Researcher: The target is RaiA, a ribosome-associated translation inhibitor from Spirochaetia, or possibly one domain of it. We start from an 87-residue minibinder.

Target: MNIEIRGVHHEVGEKEKDLINKKLGRLSFAEDGIVDLHFIIMKEKSGFKVESTVHFRWGHQFFLHADDHDVTKAIDLLFDKLEVAITKEKEKIKEHKGGVSPDKV

Starting binder: GEDVDEYRQVYRVIVKIGDKRYPAYMRFEKDNEELRKDAVKKLRELGKKYKDGDVEKIYEEVDKYFLKKYGLDESELVLTMARELNQ

Predicted complex (target, then binder):
């Protein structure tokens, strides 16, 4: 799993990197399916927007965001959303494997 | 809408930077085929210019290009680049 953390209008500090790295454990249930997991920490006038892009080994990708005045809280909210979204994506893959099969190539 | 659990499309493209290939992920606030095609074209140009793989300079130039040409703030087009694909 490739992790990248980028700042936009914001220099990402070691504490923020450490926080994200510690929270990666919440996504361990999906580690075998995630190829790239990228984060953006963006400073705005009245707080932070944090974003994440997920690319799965089966070719799907999406992004999410969360906002809060406090960067730590915004990262927490982002991981809550990531857990839910990644779970839903994995459930969709299970349904396809059990549902419609393509004809032979 | 709401600031809740919504999936948004992100566009993945493989960019050649020097002799190496990198996945890049782009997202736009408003999806537009013309913007997406121009972003891919611009990324390929910058990959030739920054052959040493200076991703931070690529980010800066993409942000500047889209701001100047389309008036898009860097919150409206966001780019990240993955590690080099194993060749």
């Amino acid at each position: 799993m490739n992790i990248e953390i980028r700042g936009v209008h914001h220099e990402v500090g070691e504490k923020e990197k450490d926080l994200i790295n510690k929270k990666l454990g919440r996504l361990s249930f999906a580690e075998d399916g995630i190829v790239d997991l990228h984060f953006i920490i963006m400073k705005e006038k009245s707080g932070f927007k944090v974003e994440s892009t997920v690319h799965f080994r089966w070719g799907h990708q999406f992004f999410l965001h969360a906002d809060d005045h406090d960067v730590t809280k915004a990262i927490d909210l982002l991981f809550d959303k990531l857990e839910v979204a990644i779970t839903k994506e994995k459930e969709k893959i299970k349904e396809h494997k059990g549902g419609v099969s393509p004809d032979k190539v | 809408g709401e600031d809740v659990d919504e999936y948004r499309q992100v566009y993945r493209v493989i960019v050649k930077i020097g002799d190496k290939r990198y996945p890049a992920y782009m997202r736009f606030e408003k999806d537009n085929e013309e913007l997406r095609k121009d972003a891919v074209k611009k990324l390929r140009e910058l990959g030739k210019k920054y052959k040493d793989g200076d991703v931070e300079k690529i980010y800066e130039e993409v942000d500047k290009y889209f701001l100047k040409k389309y008036g898009l703030d860097e919150s409206e087009l966001v780019l990240t680049m993955a590690r080099e694909l194993n060749q």

Where is the site?

Modeller: Mostly on the target's strands, around R6, H38, I40 and F63. Every structure and outcome here is computed, not measured.

Researcher: The opening round is D63V, in the binder's second helix, where aspartate forms a salt bridge with target R6. Is it a predicted improvement?

Modeller: No, a step backward. Valine makes no lasting target contact. Binder E74 pairs with R6 instead, apparently without making up the loss.

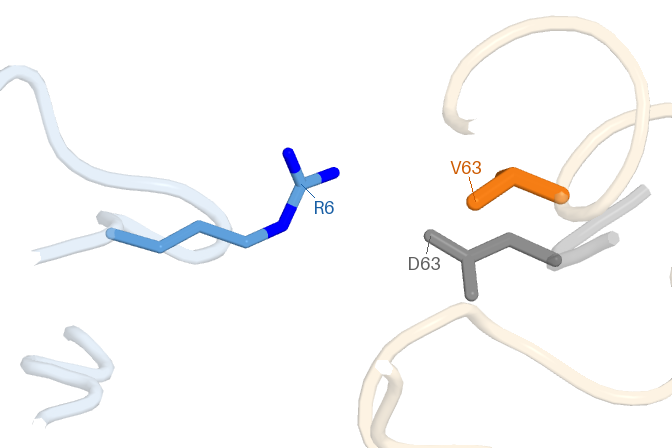
D63V beside target R6, with the old side chain gray, the new one orange and target residues blue. Each close-up shows one of several predicted models, with close polar atoms joined by dashes; the discussion ignores those that don't recur across predictions.

Researcher: Binder R27, on the second strand, bridges to target E51 and lies against F63. Which binds more strongly, R27K or the starting design?

Modeller: The starting design, by prediction. Lysine keeps F63 but loses the salt bridge, perhaps through shorter reach, so charge alone seems insufficient.

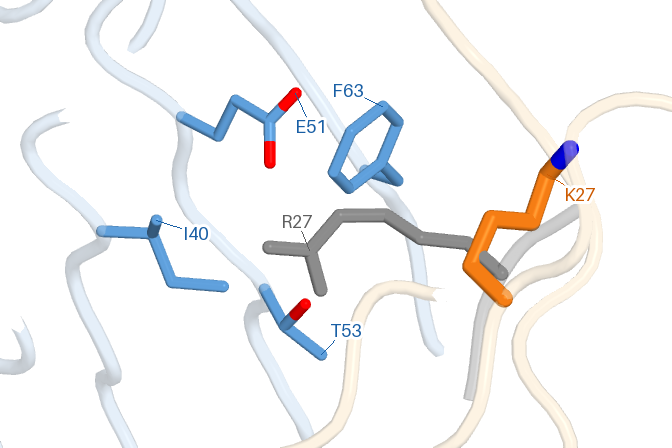
R27K with target I40, E51, T53 and F63.

Researcher: Binder loop residue E74 touches target V8 and hydrogen-bonds to H9. How does E74W affect the bound state?

Modeller: It is predicted to be destabilised. The binder's placement becomes uncertain, so no contacts can be trusted to explain why.

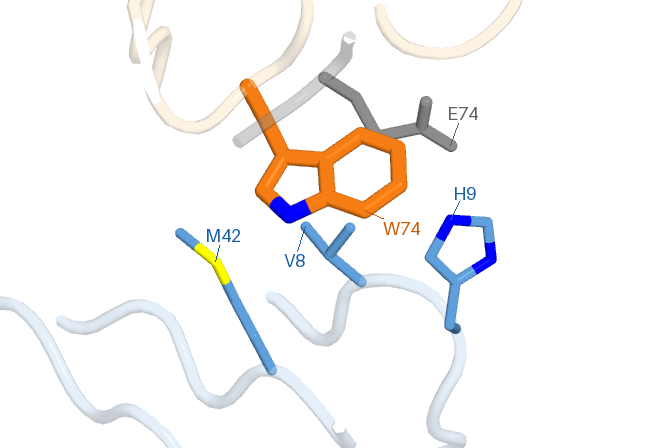
E74W with target V8, H9 and M42.

Researcher: A82, on the binder's third strand, only grazes target N2, D36 and H38. Does A82S improve things?

Modeller: Yes, a large predicted gain, making this the best design so far. Serine still only skims N2 and H38, but the binder shifts: its Y25, D73 and V78 gain contacts with target Q61, H9 and V8, respectively. A hydroxyl may suit this polar patch, though its own contacts don't explain the gain.

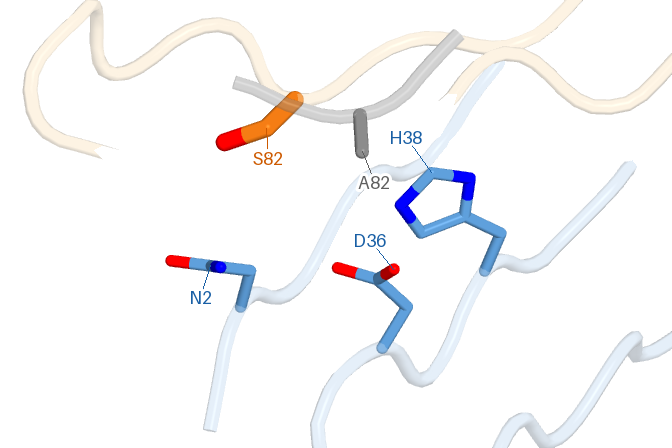
A82S with target N2, D36 and H38.

Researcher: Neighbouring binder M81 brushes target E4 and H38. How does M81H rank against the best design so far?

Modeller: Weaker, in the prediction. Histidine touches them just as lightly, while binder R83 loses its salt bridge to E4 and binder T80 leaves target I40. The cost may be indirect.

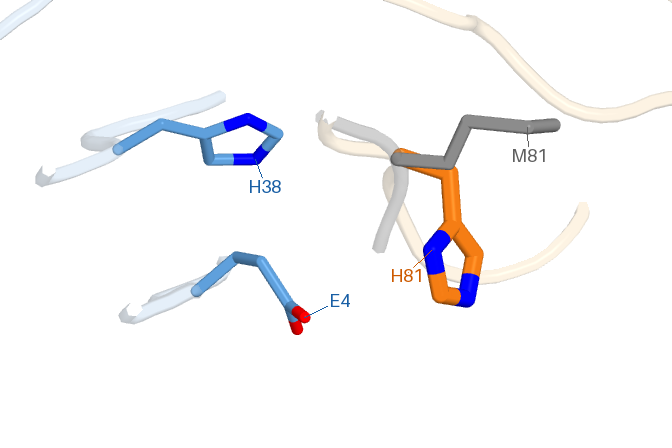
M81H with target E4 and H38.

Researcher: What does S82L do to the complex, replacing the binder serine that skims target N2 and H38?

Modeller: It sharply destabilises the modelled complex. Leucine presses against target N2, E4, D36 and H38, but hydrogen bonds to target Q61 and H38 disappear, as does binder D63's salt bridge. Greasy bulk probably crowds this polar patch.

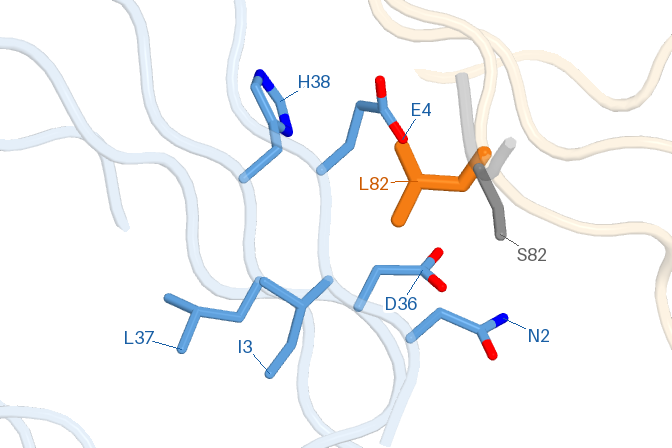
S82L with target N2, E4, D36 and H38.

Researcher: Y25, on the binder's second strand, hydrogen-bonds to target D36 and covers H38, T53, H55 and Q61. Is Y25R an advance?

Modeller: No, a large predicted setback. Arginine gains a salt bridge to D36 and a hydrogen bond to H55, but loses Q61. The flat ring likely fits this surface better than a flexible chain.

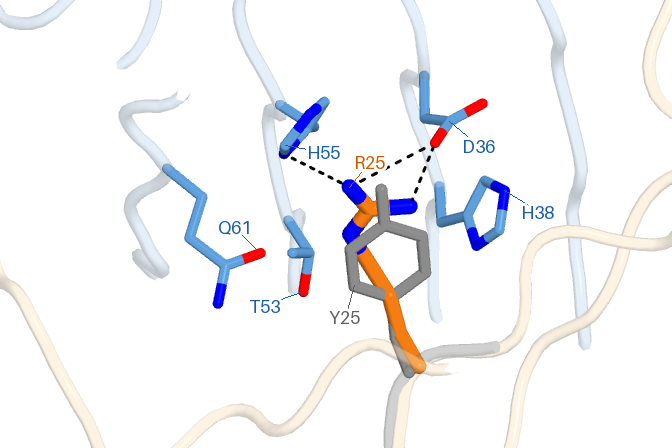
Y25R with target D36, H38, T53, H55 and Q61.

Researcher: Binder loop residue E6 rests on target F63 and hydrogen-bonds to H65. Which is stronger, E6Y or the best design so far?

Modeller: The variant is predicted stronger and is carried forward. Tyrosine only brushes F63 and drops the hydrogen bond, so contacts leave this unexplained. Possibly an uncharged ring suits the aromatic surroundings.

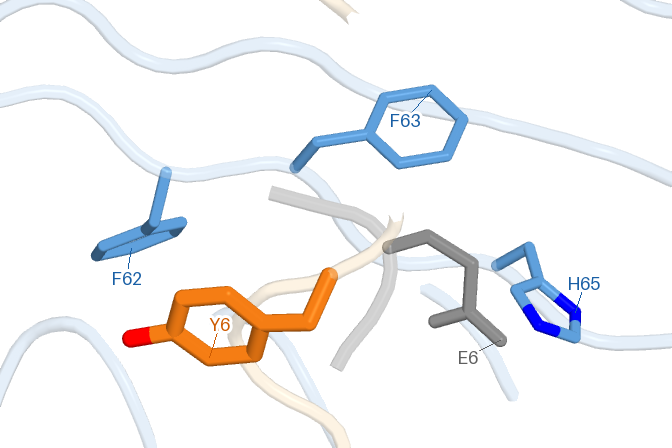
E6Y with target F62, F63 and H65.

Researcher: Binder R27 still meets target E51 and F63. What is the impact of R27Y?

Modeller: Predicted stability is about the same, so arginine stays. Tyrosine lies across target I40, T53 and F63 and hydrogen-bonds to T53, while binder R8 takes over E51. That may supply the compensation lysine lacked.

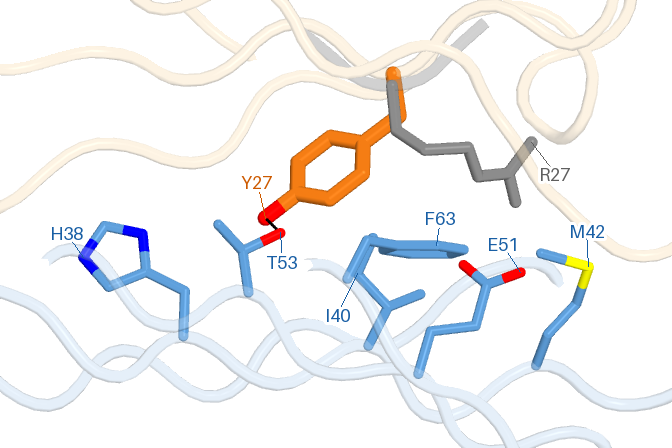
R27Y with target I40, E51, T53 and F63.

Researcher: V78, on the binder's third strand, nestles against target R6, V8 and I40. Is V78P an improvement?

Modeller: No, it is predicted far worse. Proline makes only glancing contact with target I40, M42 and E51. Its constrained backbone probably distorts the strand, besides giving up valine's snug fit.

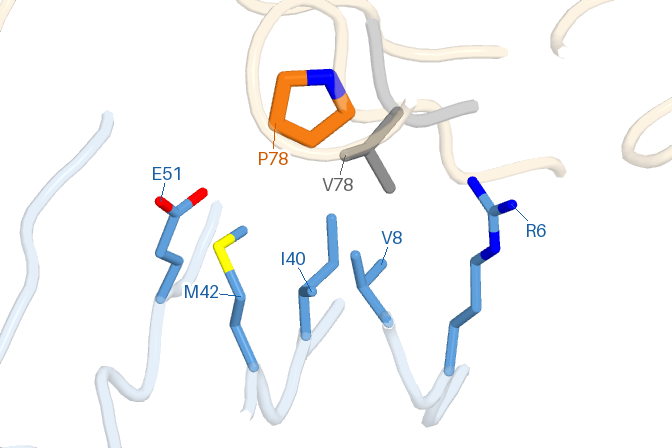
V78P with target R6, V8, I40, M42 and E51.

Researcher: P23, on the binder's second strand, just reaches target D36. Where does P23A rank?

Modeller: It appears stronger in the prediction and becomes the best design so far. Alanine only grazes target D36 and H38, but binder R12 now bridges to D36 and binder S82 settles against H38, though R83 loses its salt bridge. Removing proline may relax the strand.

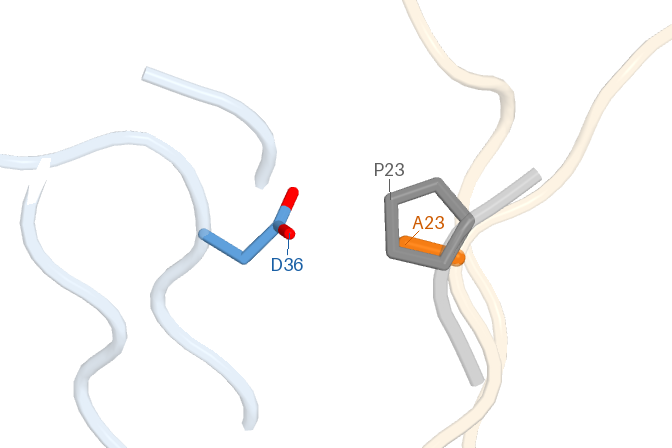
P23A with target D36.

Researcher: L79, on the binder's third strand, hydrogen-bonds through its backbone to target R6. How does L79Y affect the bound state?

Modeller: It is predicted to be greatly destabilised. Tyrosine keeps that bond and also leans on R6, yet binder contacts with target D36, Q61 and A85 are lost. Leucine may help hold the binder's own shape.

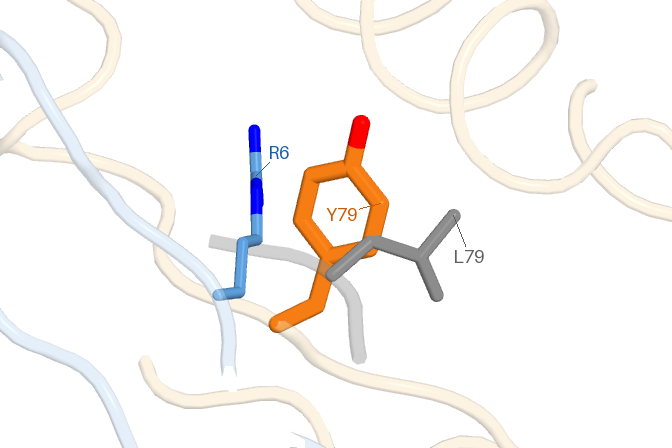
L79Y with target R6.

Researcher: Binder S82 now hydrogen-bonds to target D36 and H38. Does reverting it with S82A help?

Modeller: No, predicted binding falls steeply. Alanine has only faint contact with target N2 and H38 and lacks the hydroxyl for those bonds. Together with leucine's result, this suggests the position needs something small and polar.

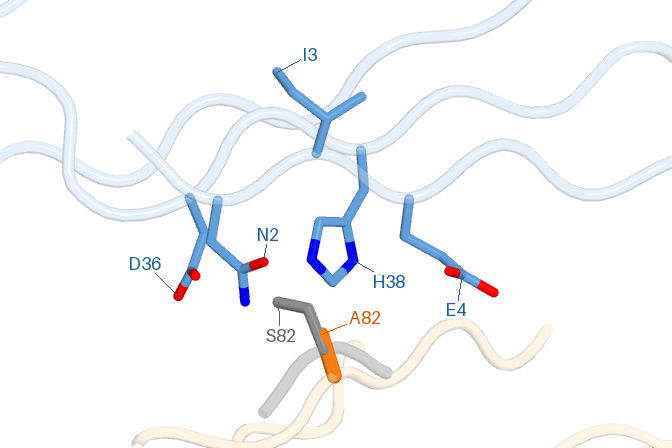
S82A with target N2, D36 and H38.

Researcher: V10, on the binder's first strand, makes a backbone hydrogen bond to target Q61 and touches F63. Which is stronger, V10M or the best design so far?

Modeller: The best design so far, by prediction. Methionine reaches target T53 and F63, but the backbone bond goes. Branched valine probably holds the strand in place better.

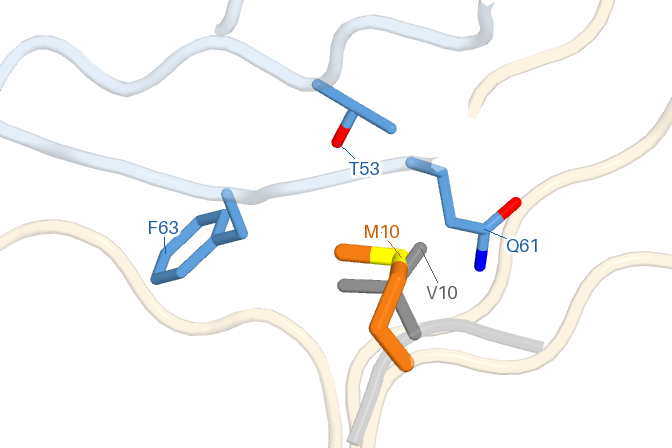
V10M with target T53, Q61 and F63.

Researcher: Binder loop residue D73 hydrogen-bonds to target H9. What does D73N do to the complex?

Modeller: Predicted stability is essentially unaltered, and aspartate stays. Asparagine has no persistent target contact, so that bond seems to contribute little.

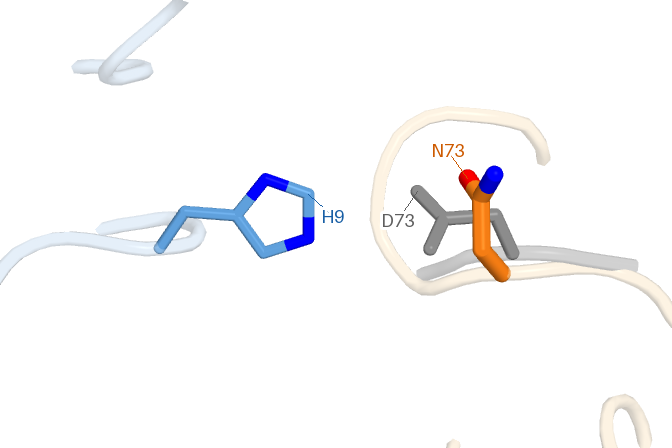
D73N with target H9.

Researcher: T80, on the binder's third strand, sits against target R6, H38 and I40 and hydrogen-bonds to H38. Is T80R better?

Modeller: No, it is predicted much worse. Arginine also reaches target E4 but loses the hydrogen bond. A long, positive side chain likely fits poorly beside R6.

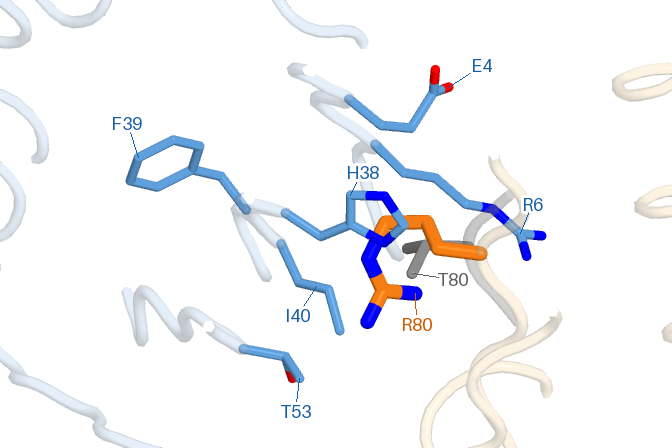
T80R with target E4, R6, H38 and I40.

Researcher: How does L79Q rank, replacing the binder leucine whose backbone bonds to target R6?

Modeller: Far weaker, by prediction. The backbone bond survives, but binder R12 loses target D36 and binder S82 loosens from target H38. As with tyrosine, the damage appears elsewhere, suggesting leucine has a structural role.

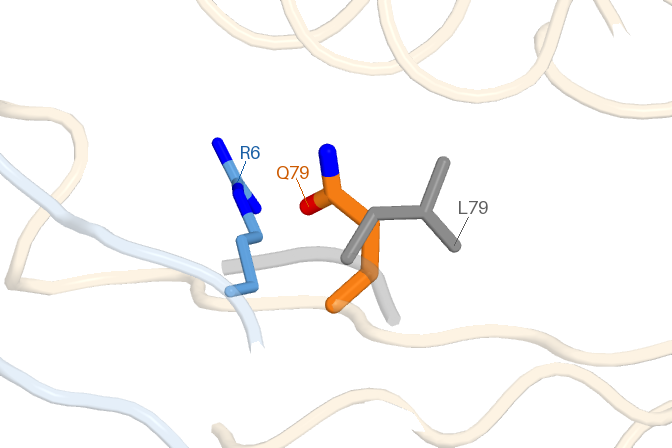
L79Q with target R6.

Researcher: Which design is best overall?

Modeller: The one carrying the swaps A82S, E6Y and P23A. It is predicted to bind far better than the start, with a confidently modelled interface.

Final binder: GEDVDYYRQVYRVIVKIGDKRYAAYMRFEKDNEELRKDAVKKLRELGKKYKDGDVEKIYEEVDKYFLKKYGLDESELVLTMSRELNQ

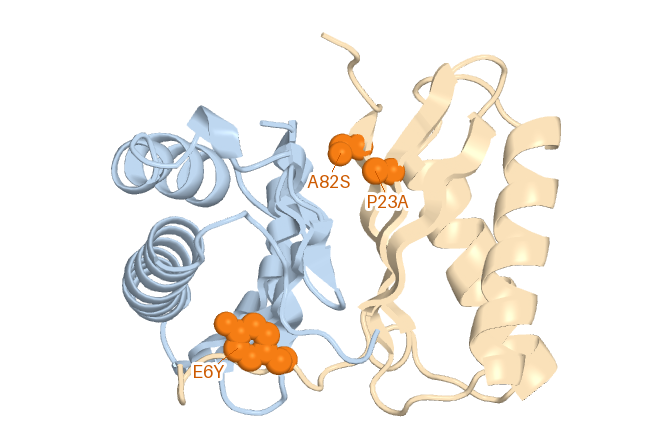
The final complex, with the target pale blue, the binder pale orange and the changed side chains as orange spheres.

Researcher: What does this target want from a binder?

Modeller: The predictions favor a binder strand laid along target R6, V8, H38 and I40, with valine at 78, leucine at 79, and small hydroxyl-bearing residues at 80 and 82. They favor binder Y25 across the target's sheet, V10 bonded to target Q61, and D63 paired with target R6. Binder position 27 accepts arginine or tyrosine, while tyrosine at 6 and alanine at 23 help for less certain reasons.

They disfavor proline at binder positions 23 and 78, bulky replacements at 74, 80 and 82, and trading the ring at 25 for a charge. Extra contacts alone are a poor guide, since several swaps touch more of the target yet are predicted to bind more weakly.